Side-chain substitutions in a minibinder against a Jiangella toxin subunit

The site on this toxin-antitoxin system toxin subunit from Jiangella posed a mixed chemical problem. Aromatic rings and prolines offered nonpolar surface, while acidic side chains and glycine-rich loops presented polar groups that are costly to cover without a partner. None of the binders was made or assayed; all structures and binding effects are predictions.

Target sequence: MTETLRTEGDRSVLRIERRFGHPRHQVWLAITEPARLSGWFPASVDLELRVGSEVRFDWGDGKGPSADGHVTEVDDGRILAFTWSGELLRFELRDDGDGCLMIFEHTFSDHYGAASFASGWVACLDALEEVADGVAVSHHHPSAEQHDHYVTLFGLDAGVADIDAERWLVRFERQLTRPAEVAWPLIEAAARDDGRRVVESDPPHVLEYASGATTGDGRVRWELREGTGHGARLVLTETGPAIRAGDGDAALTGWRSRLERFAAELRALPQP

Starting binder, 74 residues in four helices: MAERIERTKYKRGWNAGMFFHFYARHLIRNYPDLDEDEIRERIRNFLKQFLDEDDEDFEFALEIFLELYRRLKQ

Backbone model:
């Protein structure tokens, strides 16, 4: 396994292990020399290899570099870490036969964005290998299928439940791979299939309806918020009365399956 | 609209979308007072790294990224 996700306090850490067919020293130049780093990193980066030094980023927007980070760790030839827009990036290099093992870590707050971040960084590290090869960097395009693979791999499709003797609530948060306007018709179709009374509708962002199989106390709420740029961020909640033991757990299991099928259906819609 | 939005994203690849969110946060954090004309110019120059300026969808993609910036700033 080359990609993992863990939590540290209130932050998430994406870890990517990548072997390069180049000596450690050569990979070190690719991550520390500004000209080489700029060939694969999402912005042109200018830094000095000294803890506390300012890191400047040029986004290619015609305005030149600006400071938006600082170096947090240096071990020459082995470790570089720096902040980027308030998040932490750490590169560690180890010898691996005639090649190099890189351990890359990204520490961030948006836990449910982790599949998007993994998809993007893998593509960047593919470009890094081309930079290290001394060849022209090709365009690397992660797929929606790869994104949704990371959702499953990282357990981001799991919901949470809050259950007591009187009521239950389940909540899911899911980074989608299509914008809200594309997802909304599928949400409307799901609501119609449920045969439920609509309580609130604010297309394409909010649909809430009564759970038709209960006493009318239950609610399902779909929210589409701004996500990582790969698509909308879905928040799904359902509440209901705790009539029988296991009602909340059954809802949790059922919605996990429904939402992953929803995400797959959304991904499979025709491309423009 | 939705079909065109999706086509533009796939022509550019997902890296543009993810990196635009980082770039937009950079703009908001470091240049909170830029006017719309300046923001549009910066996003245009950013987008050139992913899409040829003479591509028939370039101006459409630019408007999409500008709208994403506005939503993030709120």
């Amino acid at each position: 396994m080359t990609e993992t996700l863990r939590t540290e306090g209130d932050r998430s850490v994406l870890r990517i292990e990548r072997r390069f067919g180049h000596p450690r020293h050569q990979v070190w130049l690719a991550i520390t020399e500004p000209a080489r780093l700029s060939g694969w990193f999402p912005a042109s980066v200018d830094l000095e290899l000294r803890v506390g030094s300012e890191v400047r980023f040029d986004w290619g927007d015609g305005k030149g570099p600006s400071a938006d980070g600082h170096v947090t760790e240096v071990d020459d030839g082995r470790i570089l870490a720096f902040t980027w827009s308030g998040e932490l990036l750490r590169f560690e290099l180890r010898d691996d036969g005639d090649g190099c093992l890189m351990i890359f870590e990204h520490t961030f707050s948006d836990h449910y964005g982790a599949a998007s971040f993994a998809s993007g960084w893998v593509a960047c590290l593919d470009a890094l290998e081309e930079v290290a090869d001394g060849v022209a960097v090709s365009h690397h395009h992660p797929s929606a299928e790869q994104h949704d693979h990371y959702v499953t791999l990282f357990g981001l499709d799991a919901g949470v439940a809050d259950i007591d003797a009187e009521r239950w609530l389940v909540r899911f948060e899911r980074q989608l791979t299509r914008p809200a306007e594309v997802a909304w018709p599928l949400i409307e179709a799901a609501a119609r299939d449920d045969g439920r009374r609509v309580v609130e509708s604010d297309p394409p962002h909010v649909l809430e309806y009564a759970s038709g199989a209960t006493t009318g106390d239950g609610r399902v709420r779909w929210e589409l918020r701004e996500g990582t740029g790969h698509g909308a961020r879905l928040v799904l909640t359902e509440t209901g009365p705790a009539i029988r033991a296991g009602d909340g757990d059954a809802a949790l299991t059922g919605w996990r399956s429904r939402l992953e099928r929803f995400a797959a259906e959304l991904r499979a819609l025709p491309q423009p | 609209m939705a079909e065109r939005i999706e086509r533009t994203k796939y022509k550019r690849g997902w890296n543009a979308g993810m990196f635009f969110h980082f770039y937009a946060r950079h703009l908001i954090r470091n240049y909170p007072d830029l006017d719309e004309d300046e923001i549009r110019e910066r996003i245009r120059n950013f987008l050139k790294q992913f899409l040829d300026e003479d591509d028939e969808d370039f101006e459409f993609a630019l408007e999409i990224f500008l709208e994403l910036y506005r939503r993030l700033k709120q």

Each step was compared with the reference, the best design up to that point. Substitutions are always in the binder.

1. E3S shortened a helix 1 glutamate that lay against target P272. The predicted effect was neutral, and the starting design remained the reference. Serine made no lasting contact and the binder shifted, so contacts gained elsewhere may have offset the loss.

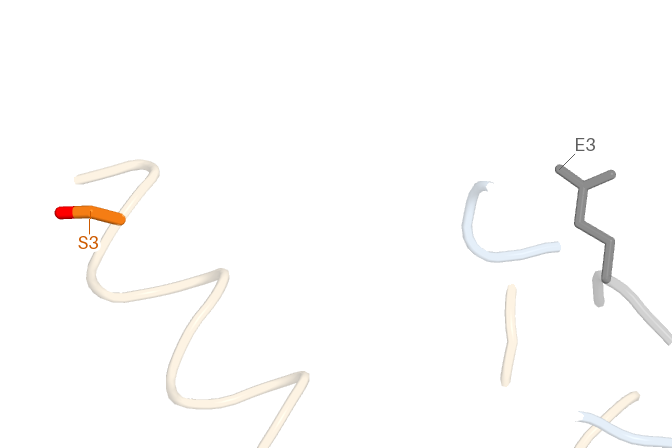
E3S, with the old binder overlaid on the new pose, the old side chain gray and the new orange; target residues, blue in close-ups, are too distant to appear here. In every panel, a dashed line is a polar contact in that particular model; only those that persist from model to model count as bonds in the text.

2. N15F replaced a helix 2 asparagine that hydrogen-bonded to the target's H140 backbone and touched P142. Predicted binding was about unchanged, and the substitution was dropped. The variant could not be placed reliably, leaving no structural explanation.

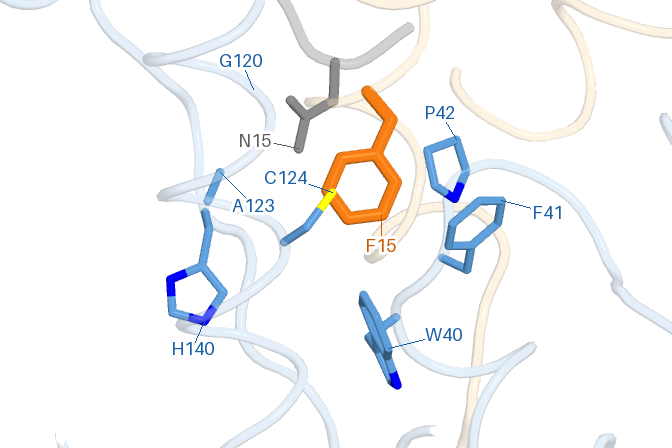
N15F among target residues including P42, C124 and H140.

3. F19I exchanged a helix 2 ring that rested on target P42 and C124 for a branched side chain. With a neutral predicted effect, the reference stood. Isoleucine only grazed target P42 and W59 in a shifted pose, suggesting that the ring was dispensable.

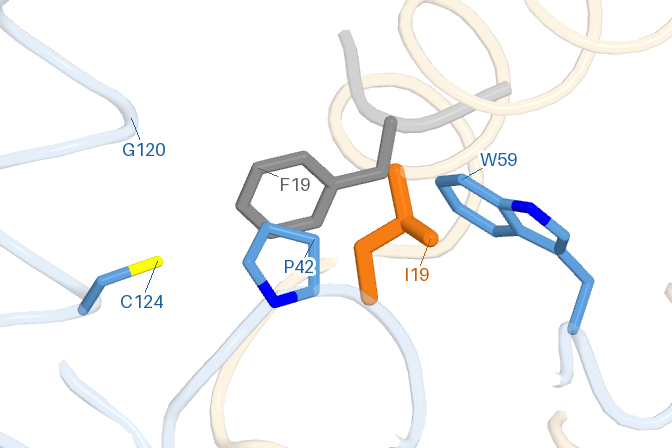
F19I with target P42, W59, G120 and C124.

4. M18F/F19T changed neighbours in helix 2, where methionine had touched target G120 and H230, and phenylalanine P42 and C124. The predicted effect was strongly positive, and this became the reference. In a shifted pose, binder F18 met target P42, F117, G120, W121 and C124, while T19 retained the P42 contact. The new ring plausibly filled this largely nonpolar patch better, but neither substitution was tried alone, so the credit belongs to the pair.

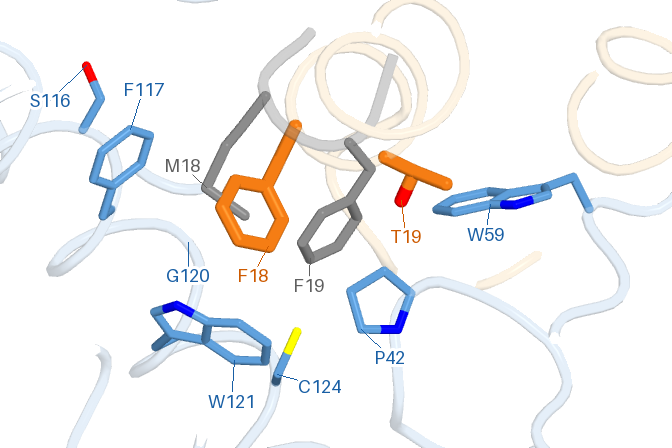
M18F/F19T with target residues including P42, F117, G120, W121 and C124.

5. L68K put a positive charge in helix 4, where leucine had only brushed target E226. It was carried forward, its predicted effect being positive. Lysine formed a salt bridge with E226 and hydrogen bonds to the target backbone at G227 and G229. Its amine probably suited this loop's oxygen atoms better than a hydrocarbon could.

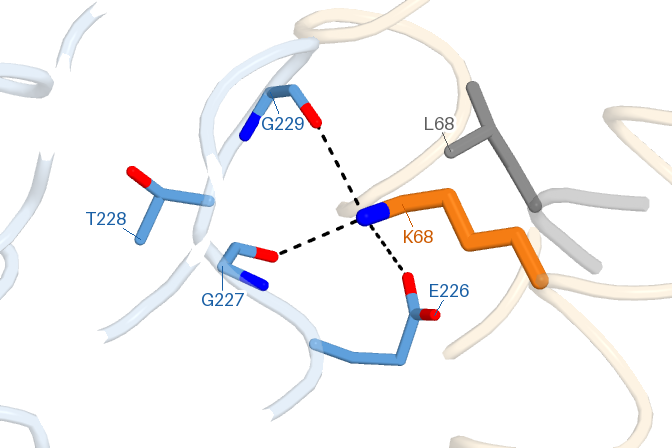
L68K beside target E226, G227, T228 and G229.

6. Q49H altered a helix 3 glutamine that hydrogen-bonded to the target's W59 backbone and touched G60. The predicted effect was negligible, so glutamine stayed. Histidine bonded to the G60 backbone instead, apparently an even trade.

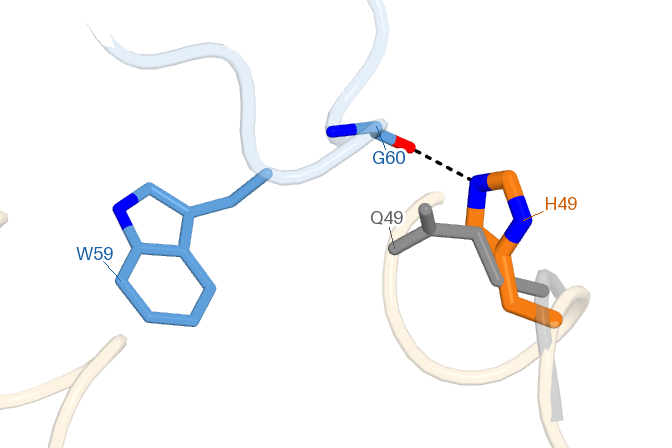
Q49H with target W59 and G60.

7. Y10T removed a ring from helix 1, at a residue whose backbone hydrogen-bonded to target H139. Here the predicted effect was negative, and tyrosine was kept. Threonine held no persistent contact. Since the lost bond involved the binder's backbone, the cause may have been indirect, such as threonine's poorer fit to a helix.

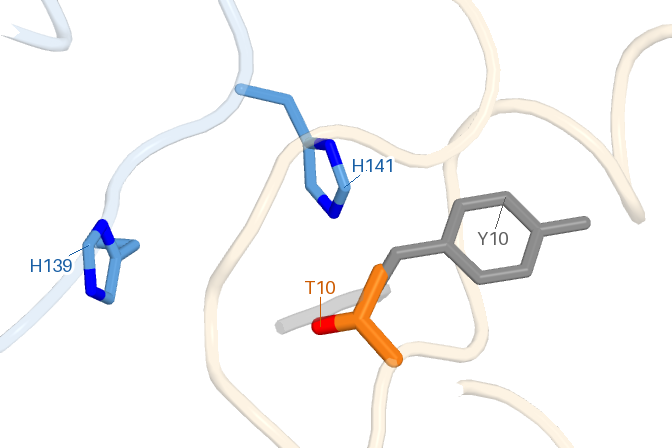
Y10T with target H139 and H141.

8. R12L replaced a helix 1 arginine that hydrogen-bonded to the target backbone at F41 and P42. A positive predicted effect made this the new reference. Leucine settled against target H230 and the binder moved, bringing its I5 onto target E181 and its E6 onto target V182 and P272. The reseating of helix 1 seemingly outweighed the lost hydrogen bonds, including that of binder Y10.

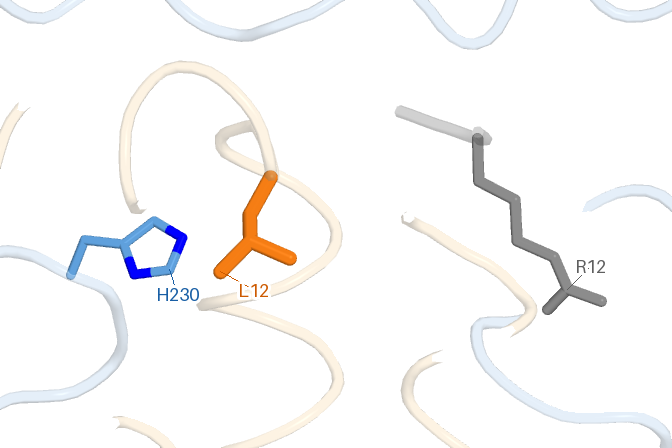
R12L beside target H230, with the old binder overlaid on the new pose.

9. E6A trimmed a helix 1 glutamate that formed a salt bridge with target R178 and touched V182 and P272. The predicted effect was positive, and alanine joined the reference. It scarcely reached V182 and P272, but binder R7 now touched P272, and binder K9 gained a salt bridge to target E181 and a backbone hydrogen bond to target H230. A small, helix-favoring residue may have let its neighbours seat better.

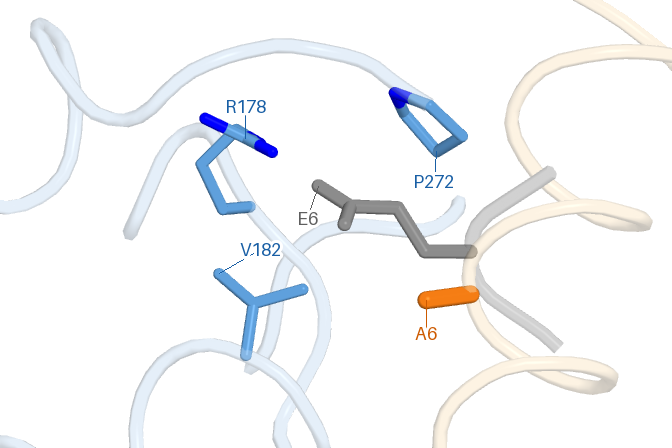
E6A with target R178, V182 and P272.

10. K9Y replaced that helix 1 lysine, which lay against target P179 and H230 besides making those bonds. The predicted effect came out negative, and lysine stayed. Tyrosine preserved the packing but lost the E181 salt bridge and the H230 hydrogen bond, suggesting that packing alone was insufficient.

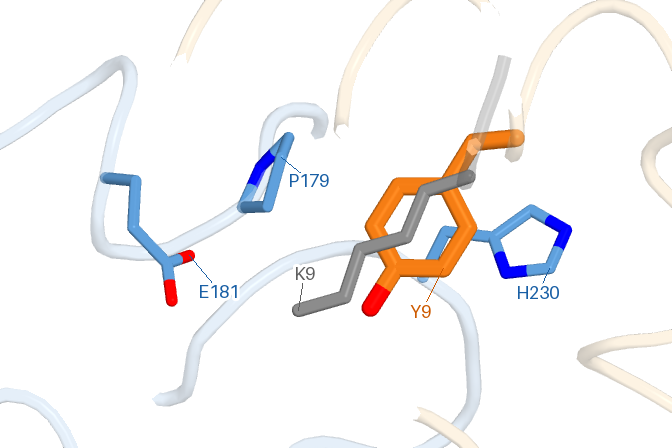
K9Y with target P179, E181 and H230.

11. A2F/R71I changed both ends of the binder. The helix 1 alanine had touched target E181, while the helix 4 arginine had touched target H205 and paired with E226. The predicted effect was neutral, and neither was retained. Phenylalanine additionally reached target W184, P203 and P204, whereas isoleucine kept only packing against E226. A gain and a loss may have cancelled, or both may have mattered little.

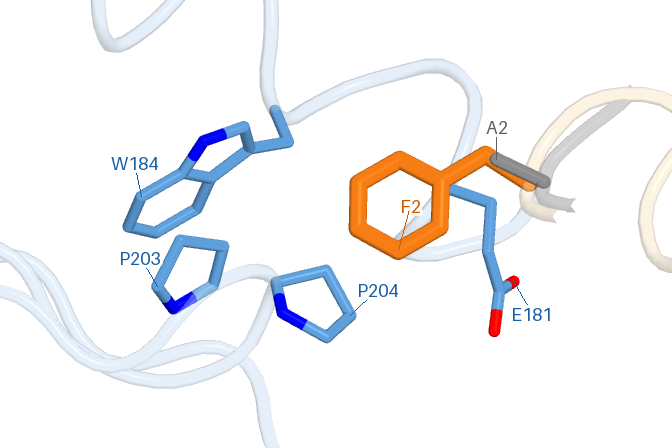
A2F with target E181, W184, P203 and P204.

12. K9R conserved the charge of the helix 1 lysine that engaged target P179, E181 and H230. The predicted effect was strongly negative, leaving the reference in place. Arginine retained only the P179 contact. Together with K9Y, this suggested a need for lysine's particular reach and shape, although the contacts did not fully explain so large a drop.

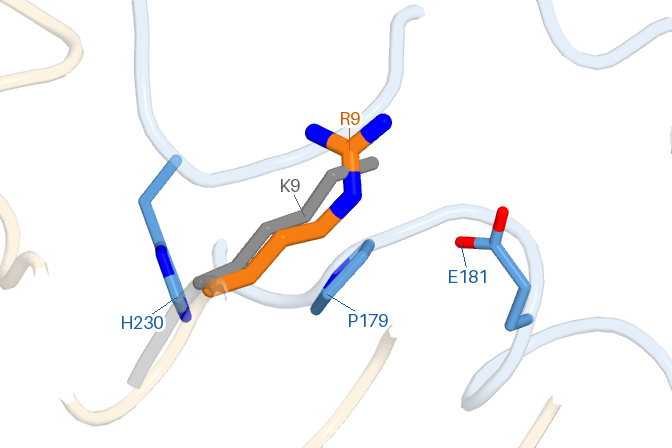
K9R with target P179, E181 and H230.

13. Y23R replaced a helix 2 tyrosine that rested on target W59 and D61 and hydrogen-bonded to the latter. Its predicted effect was negative, so it was discarded. Arginine touched both residues and formed a salt bridge with D61, but binder R42 lost its packing there and binder Y31 its hydrogen bond to target S66. The added charge apparently could not make up for the ring's fit.

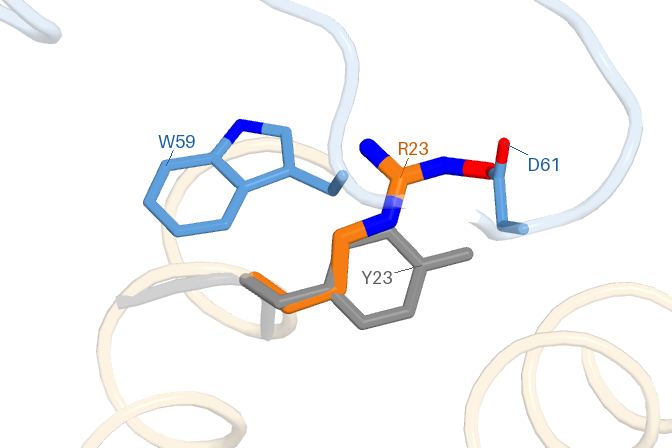
Y23R with target W59 and D61.

14. I5K introduced a charge where a helix 1 isoleucine lay against target E181. The prediction hardly moved, and isoleucine remained. Lysine touched E181 without forming a salt bridge, perhaps because binder K9 already supplied one.

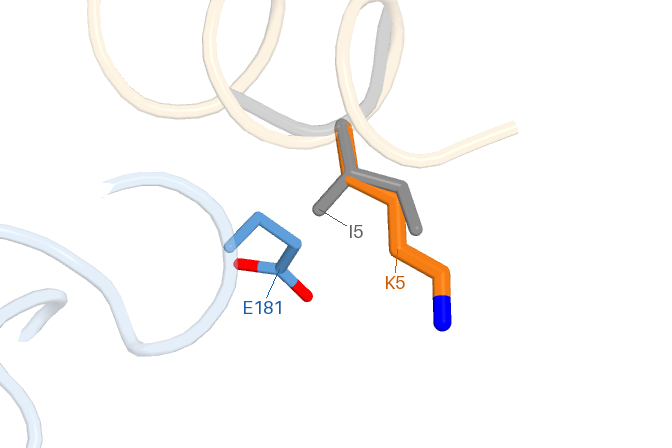
I5K beside target E181.

15. Y23G deleted the helix 2 side chain that contacted target W59 and hydrogen-bonded to D61. Tyrosine was retained, as the predicted effect was strongly negative. No dependable pose emerged. Lost packing and glycine's tendency to loosen helices were both plausible causes.

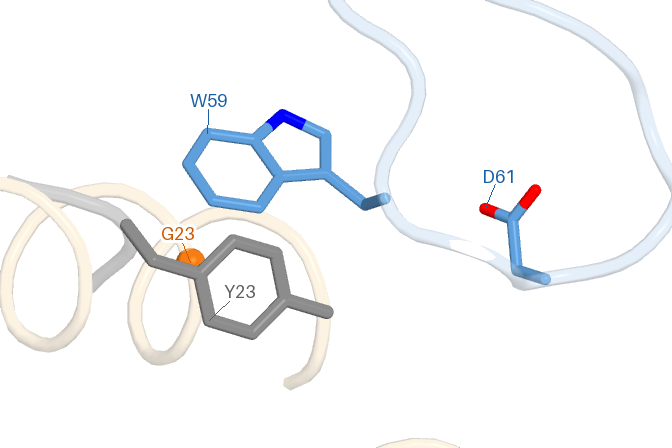
Y23G with target W59 and D61.

16. T19K/F46L changed a helix 2 threonine touching target W59 and a helix 3 phenylalanine that skimmed target W59, G60 and D61. The pair had a neutral predicted effect and was not carried forward. Both new side chains lay against W59, so their aliphatic portions may have been adequate replacements.

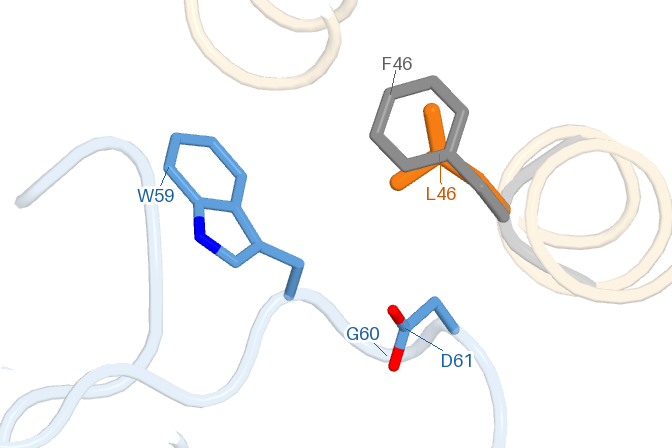
F46L with target W59, G60 and D61.

17. E38A removed a helix 3 carboxylate that paired with target K63. The predicted effect was essentially nil, and the reference held. Alanine had no stable contact, suggesting that the salt bridge contributed little, as is common for ion pairs exposed to water.

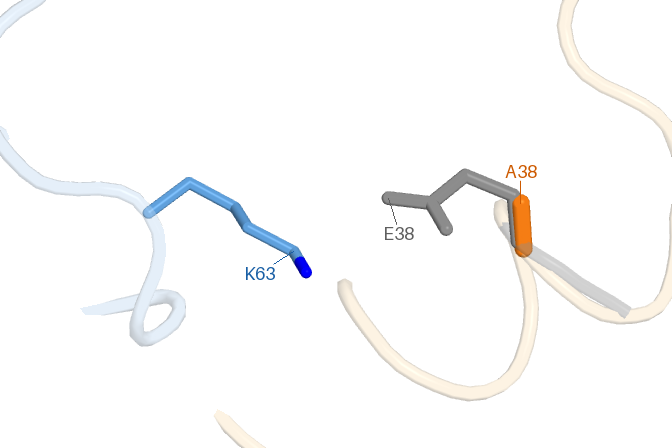
E38A with target K63.

The best design overall was the reference from step 9, carrying E6A/R12L/M18F/F19T/L68K. Relative to the start, the predicted effect was strongly positive, and the interface was modelled with confidence.

Final binder: MAERIARTKYKLGWNAGFTFHFYARHLIRNYPDLDEDEIRERIRNFLKQFLDEDDEDFEFALEIFLEKYRRLKQ

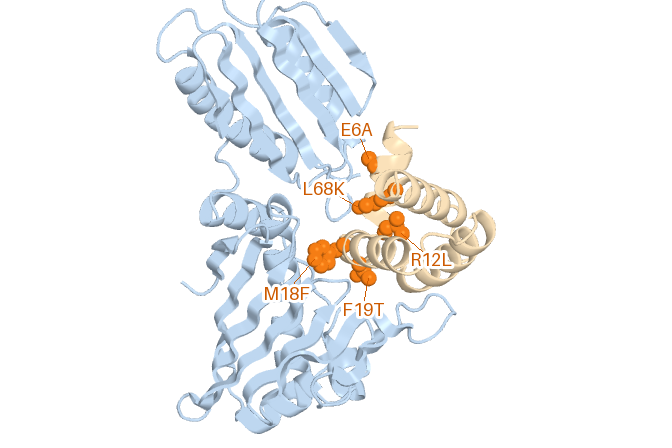
The final complex, with the target pale blue, the binder pale orange and side chains that differ from the start as orange spheres.

The predictions favored an aromatic face on binder helix 2, with F18 against target F117 and G120, F22 against target W59, W84 and F117, and Y23 against target W59 and D61. Support was most direct for Y23, since F18 arrived together with T19 and F22 was never varied. Binder R25, H26, R29, N30 and R42, also unvaried, supplied polar partners for the target's acidic D61, D68 and E87.

On the flanks, the predictions favored a small residue at binder position 6, tyrosine over threonine at 10, leucine at 12 against target H230, and lysines at 9 and 68, facing target E181 and the E226 loop respectively. Positions 3, 5, 19, 38 and 49 tolerated the alternatives tried. The changes to avoid were replacing binder K9, even with arginine, and giving up the tyrosines at 10 and 23. A salt bridge alone was a poor guide to predicted binding, as its value appeared to depend on how well the neighbouring side chains could settle around it.